Client: The target is a TF-B3 domain-containing protein from Crotonoideae: MKDIIPINDPKTVVLFSKLLKKTDLEHQLIVPSEVLKKYPILDQNGHVSKFIISFDKNGKRWEFPLATRNTGIYEKPSVPPASWHPFVAEYGLRAGDSVLFYTRRDDPANKIQVRGLRKTILFKGEESWVEV

The starting nanobody is: QVQLVESGGGLVQPGGSLRLSCAASGFTFSKYFMTWVRQAPGKGPEWIATIQNYGDAYYDDSTKGRFTISRDNAKNTLYLQMTSLKPEDTALYYCAKNRLLIFTTDVDDLDYRGPGTQVTVSS

This is the structural model for those sequences.
């Protein structure tokens, strides 16, 4: 099995990743606020965007609404089930899989990439991840 | 066989500085995010900072600007530079190995942690 995931590329900047539990497949995807504070997502007017616009391995564009509480910038940000679950279904994600959101240092458009990852065991028993 | 061994803790006056180190072995260090966590007496564990395998970092708000996480992949070593230390920074500080490419502030989701090094800031 070839190692094709972006972790071995020093140009990869991981914005966010999550080990998916059953509840993450059944409910919203919680986004850590530290990610958004470091990598704020801005619209064309320079205001905080209400969406994470991402591209999957096939080039498909995904719009993930970003729900937050009114009491603070990026308080408990999440991607609602209505938008998150279609991605889960498209790639057959299951408990124990991970989702990865990343950018590349050499991409002048700074496009956010989204990938599903599945755990595998490599030679010598070391855990690794492959793209779903 | 994952081993994480912290050092550099000690007693320091308020306003002082310390540099913590964490020597890692038993895994391919450069493939993993690494995390510092602290635990004060009688309190739950607190996520402090996570560094990606190639150097980008995330910080908790309470220590942002005072603490700097860094790593040396050639030496398999994680660092935490602490400045402007306060009595509330007194805690056991331990490094942790994340699961491959998994960023989390939930300490229970970390893969492995070391035994820690004590930092005491006395006034």
């Amino acid at each position: 099995m070839k190692d094709i995931i972006p972790i071995n590329d020093p140009k990869t900047v991981v914005l966010f990743s999550k080990l998916l539990k059953k509840t993450d497949l059944e409910h919203q995807l919680i986004v850590p606020s530290e990610v958004l504070k470091k990598y704020p997502i801005l619209d064309q007017n320079g205001h905080v965007s209400k969406f994470i616009i991402s591209f999957d391995k096939n080039g498909k564009r995904w719009e993930f609404p970003l729900a937050t509480r009114n009491t603070g910038i990026y308080e408990k940000p999440s991607v609602p089930p209505a938008s998150w679950h279609p991605f889960v279904a498209e790639y057959g994600l299951r408990a124990g899989d991970s989702v990865l959101f990343y950018t590349r240092r050499d991409d002048p458009a700074n496009k956010i990439q989204v990938r599903g990852l599945r755990k595998t065991i490599l030679f010598k028993g070391e855990e690794s991840w492959v793209e779903v | 066989q994952v081993q994480l061994v912290e050092s550099g803790g000690g007693l320091v006056q308020p306003g002082g500085s310390l540099r913590l180190s964490c020597a890692a072995s038993g895994f391919t260090f450069s493939k993993y995010f690494m995390t510092w966590v602290r635990q004060a007496p009688g309190k739950g564990p607190e996520w402090i900072a996570t560094i990606q395998n190639y150097g980008d970092a995330y910080y908790d708000d309470s220590t942002k600007g005072r603490f700097t996480i860094s790593r040396d992949n050639a030496k398999n070593t994680l660092y935490l530079q602490m400045t402007s230390l306060k009595p509330e920074d007194t805690a056991l500080y331990y490094c942790a190995k994340n699961r491959l490419l998994i960023f989390t502030t939930d300490v229970d989701d970390l893969d492995y942690r070391g035994p820690g090094t004590q930092v005491t800031v006395s006034s």

Consultant: Every structure we discuss, and every gain, loss or lack of change, is computed rather than measured.

Client: Numbering each chain sequentially, with no antibody scheme, what does Phe33→Tyr in the binder's CDR1 do?

Consultant: It is predicted to be neutral, so the starting design remains our template, the best design so far. Phe33 rests against target Val14, which tyrosine only grazes. New contacts elsewhere, including hydrogen bonds to target Asn8 and Trp129, may compensate.

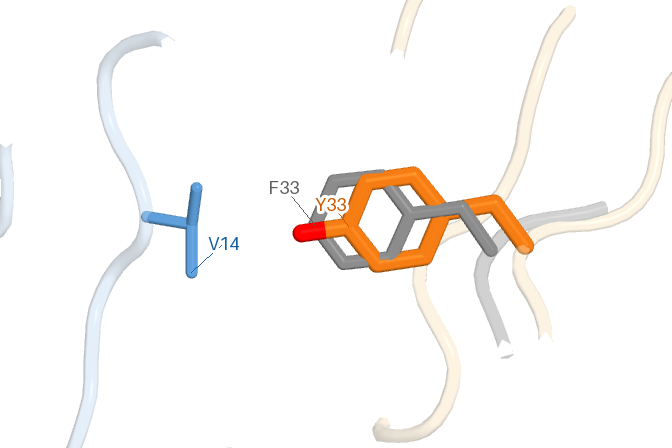
Phe33→Tyr beside target Val14, with the old side chain gray, the new one orange and target residues blue. Throughout, dashed lines are the polar contacts of just the one model drawn; the description keeps to bonds found in a majority of the models.

Client: What about its neighbor, with Tyr32→Leu?

Consultant: The modelled interaction gets weaker. Tyr32 only brushes target Glu126 and Glu127, and the mutant cannot be placed reliably, so the contacts don't explain the loss.

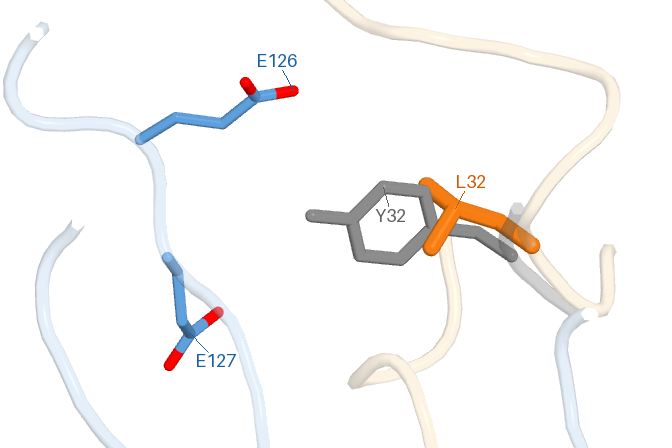
Tyr32→Leu near target Glu126 and Glu127.

Client: And Ile102→Phe in CDR3?

Consultant: Predicted binding is about unchanged, and isoleucine stays. The ring extends the contact from target Leu19 to Ser17 and Lys18. Possibly offsetting this, binder Phe103 loses its backbone hydrogen bond to Ser17, and binder Asp61 its salt bridge to target Lys37.

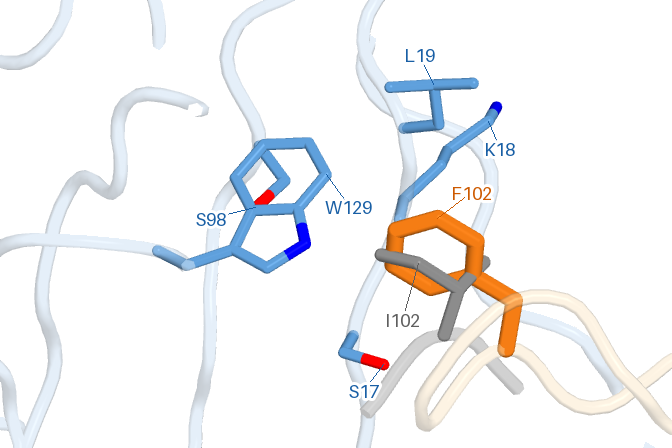
Ile102→Phe with target Ser17, Lys18 and Leu19.

Client: How does Gln52→Leu in CDR2 fare?

Consultant: This mutant is expected to be a much weaker binder. Gln52 lies against target Val14 and hydrogen-bonds to its backbone. The mutant has no dependable model, but leucine's side chain cannot make that bond and might bury a backbone group without a partner.

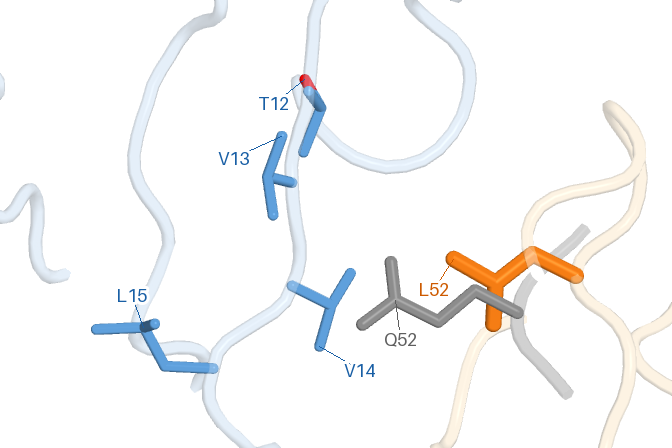
Gln52→Leu beside target Thr12 through Leu15.

Client: What happens with Asp109→Gly in CDR3?

Consultant: It is predicted to weaken binding. Asp109 forms a salt bridge with target Lys21. Glycine removes the charge and may loosen the loop, although how the mutant sits is uncertain.

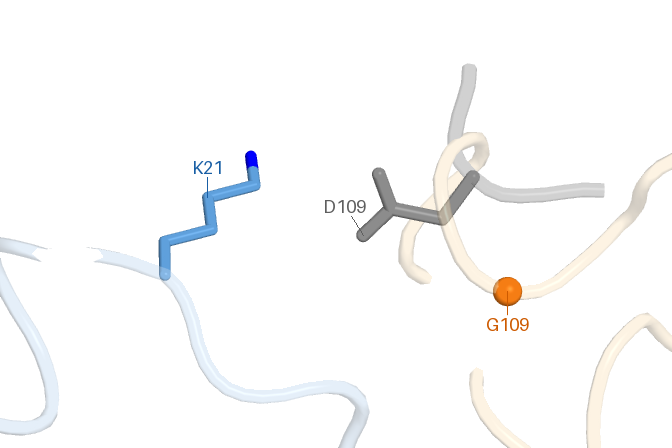
Asp109→Gly near target Lys21.

Client: Back in CDR1, what about Phe33→Asp?

Consultant: That is predicted to destabilize the complex greatly. No trustworthy arrangement emerges, but a short, charged side chain is probably a poor partner for the target's hydrophobic Val14. Tyrosine keeps the ring, which may be why it is tolerated.

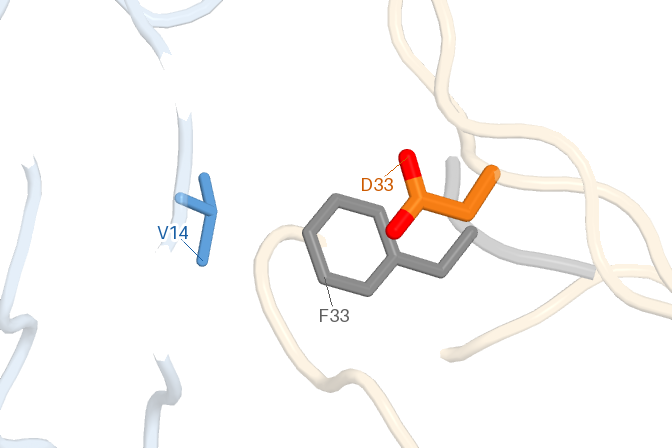
Phe33→Asp beside target Val14.

Client: And Gln52→Ala in CDR2?

Consultant: The modelled interaction gets far weaker, leaving the template unchanged. The mutant's placement is unclear, but alanine, like leucine, lacks the amide that bonds to the backbone of target Val14. With both small and large nonpolar replacements faring badly, I infer that this bond matters.

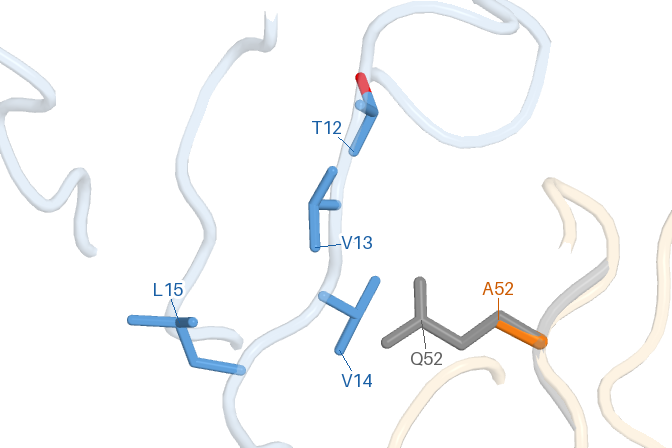
Gln52→Ala laid onto the template's pose, with target Thr12 through Leu15.

Client: What does Tyr58→Leu, also in CDR2, do?

Consultant: It is predicted to strengthen binding, and this mutant becomes the template. Tyr58 hydrogen-bonds to the target backbone at Val14 and Leu15 and touches Glu34, Val35 and Tyr39. Leucine gives up those bonds and settles against the target helix at Glu34, Val35 and Lys38, while binder Leu100 gains a backbone hydrogen bond to target Trp129. A smaller hydrophobic group may fit the helix better and let CDR3 adjust.

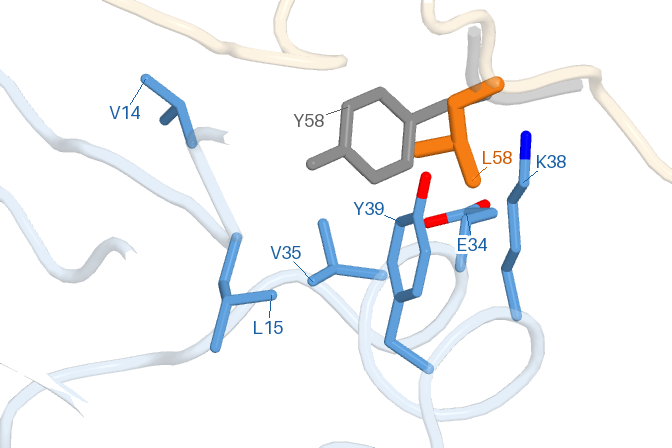
Tyr58→Leu with target Val14, Leu15, Glu34, Val35, Lys38 and Tyr39.

Client: On that template, how does Leu100→His in CDR3 do?

Consultant: The substitution is predicted to be deleterious. Leu100 leans on target Trp129, and its backbone hydrogen-bonds to both Glu127 and Trp129. Histidine still touches and bonds to Trp129 but loses the link to Glu127, suggesting that leucine seats the loop better.

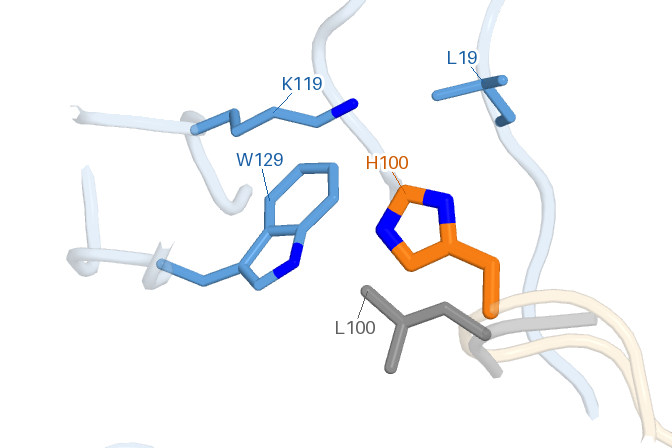
Leu100→His with target Leu19, Lys119 and Trp129, the old binder laid onto the new pose.

Client: And next door, Leu101→Val?

Consultant: A weaker binder is expected, so leucine stays. Leu101 reaches target Ile5, Ile7 and Trp129. Valine keeps the backbone hydrogen bond to target Ser17 but no longer meets Ile5, and is probably too short to fill this hydrophobic patch.

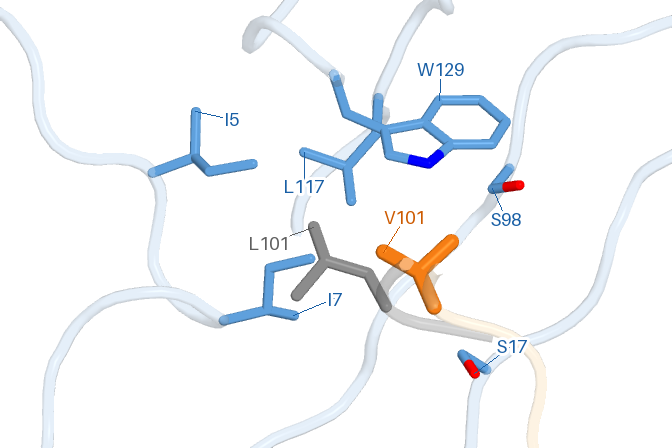
Leu101→Val with target Ile5, Ile7, Ser17 and Trp129.

Client: What about Arg99→His in the same loop?

Consultant: It is predicted to stabilize the complex, and His99 joins Leu58 in the template. Arginine only skims target Leu19 and Glu127, whereas histidine hydrogen-bonds to Glu127. Binder Lys31 also gains a salt bridge to target Glu126, though binder Asn53 loses its bond to the backbone of target Ile7. Removing arginine may itself help, since it lies near the target's positive Lys119 in the starting design.

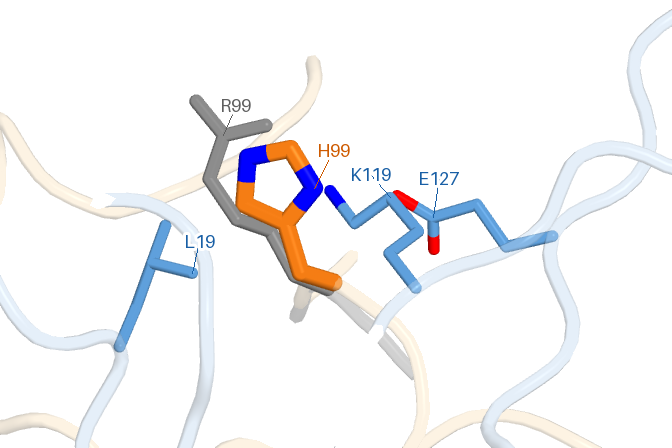
Arg99→His near target Leu19, Lys119 and Glu127.

Client: What does Ile102→Phe do on this template?

Consultant: Here it is predicted to weaken binding sharply. Ile102 now touches target Lys18, Leu19 and Trp129. Phenylalanine loses Trp129, and the salt bridge from binder Asp109 to target Lys21 disappears. The same substitution is neutral in the starting model, so the loop may now have less room to accommodate a ring.

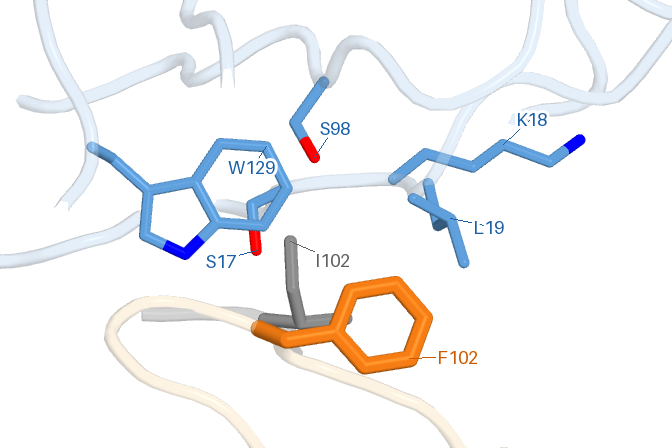
Ile102→Phe with target Lys18, Leu19 and Trp129.

Client: How about His99→Asp?

Consultant: The modelled interaction gets weaker. Aspartate gains a salt bridge to target Lys119 and a hydrogen bond to Trp129, but binder positions 99 and 100 both lose their bonds to target Glu127. Repulsion between the two acids may cost more than the new contacts return.

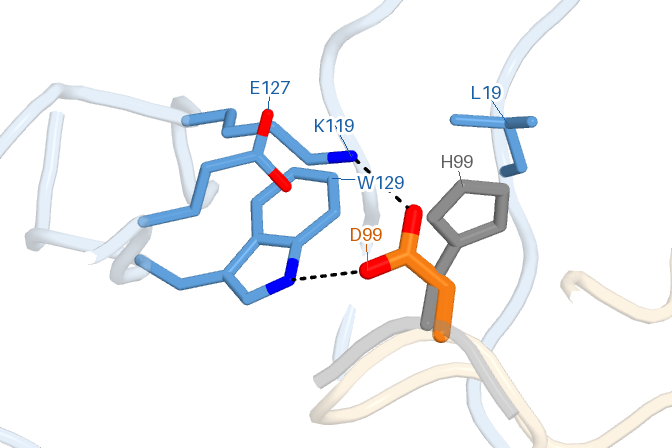
His99→Asp with target Leu19, Lys119, Glu127 and Trp129.

Client: And Asp109→Leu, further along CDR3?

Consultant: It is predicted to be strongly deleterious. The bound geometry is unresolved, but leucine, like glycine, cannot form the salt bridge to target Lys21. Both results point to a need for negative charge here.

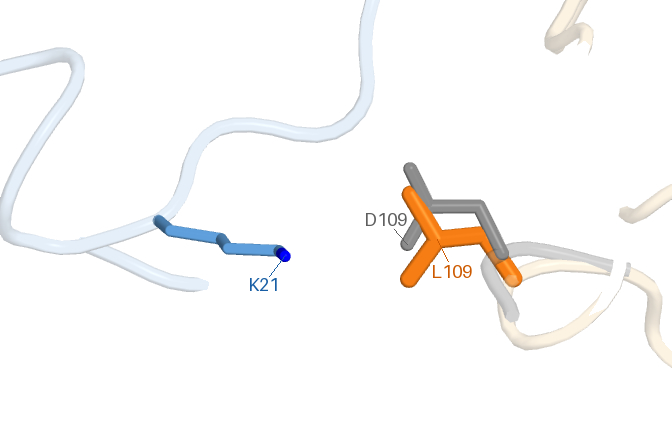
Asp109→Leu near target Lys21.

Client: What does His99→Pro do?

Consultant: It is predicted to be neutral, and the template keeps histidine. Proline makes only faint contact with target Glu127, so histidine's hydrogen bond looks dispensable. That suggests the benefit at this position comes mainly from being uncharged.

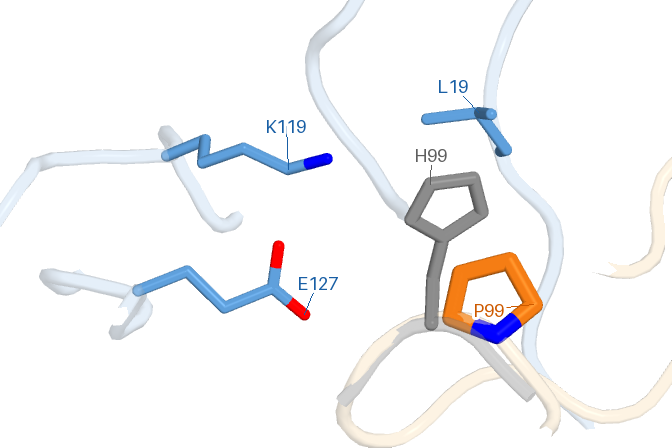
His99→Pro near target Leu19, Lys119 and Glu127.

Client: And Lys31→Arg in CDR1?

Consultant: This mutant is expected to be a stronger binder and becomes the template. Arginine keeps the salt bridge to target Glu126 and adds a hydrogen bond to the backbone of Glu127, plausibly because its broad guanidinium group can engage both. Binder Lys97 also gains a salt bridge to Glu127, while binder Leu101 loses contact with target Trp129.

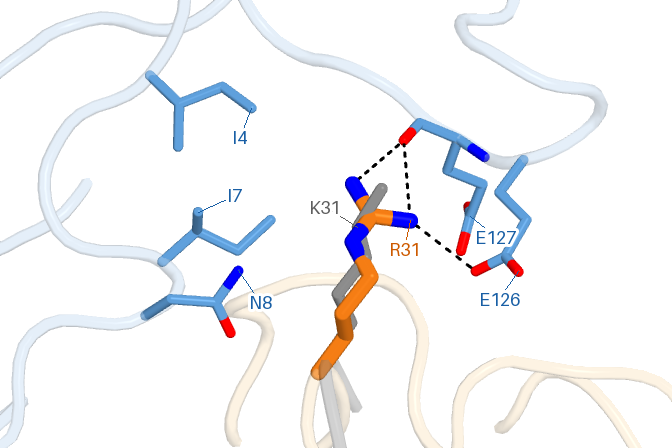
Lys31→Arg with target Ile7, Asn8, Glu126 and Glu127.

Client: Which design is best overall?

Consultant: The one carrying Lys31→Arg, Tyr58→Leu and Arg99→His: QVQLVESGGGLVQPGGSLRLSCAASGFTFSRYFMTWVRQAPGKGPEWIATIQNYGDALYDDSTKGRFTISRDNAKNTLYLQMTSLKPEDTALYYCAKNHLLIFTTDVDDLDYRGPGTQVTVSS

It is expected to be a far stronger binder than the starting design, though its interface is modelled with only moderate confidence.

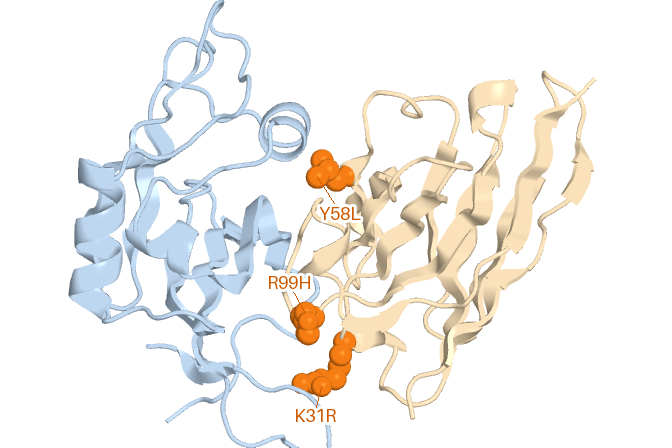
The whole final complex, with the target pale blue, the binder pale orange and the substituted side chains as orange spheres.

Client: So what does this target want from a binder?

Consultant: The predictions favor polar anchors around a hydrophobic center. The binder's anchors are the Gln52 amide on the backbone of target Val14, the Asp109 acid facing target Lys21, and Arg31 at the target's acidic Glu126 and Glu127 loop.

For packing, they favor an aromatic ring at binder position 33 near target Val14, and leucine at 58 against the helix bearing Val35 and Lys38. In CDR3, they favor an uncharged residue at 99, followed by Leu100, Leu101 and Ile102, which cover target Ile7 and Trp129 while the loop's backbone bonds to Ser17, Glu127 and Trp129.

They argue against nonpolar replacements at binder positions 52 and 109, aspartate at 33 or 99, leucine at 32, histidine at 100, a shorter side chain at 101, and phenylalanine at 102 once Leu58 and His99 are in place.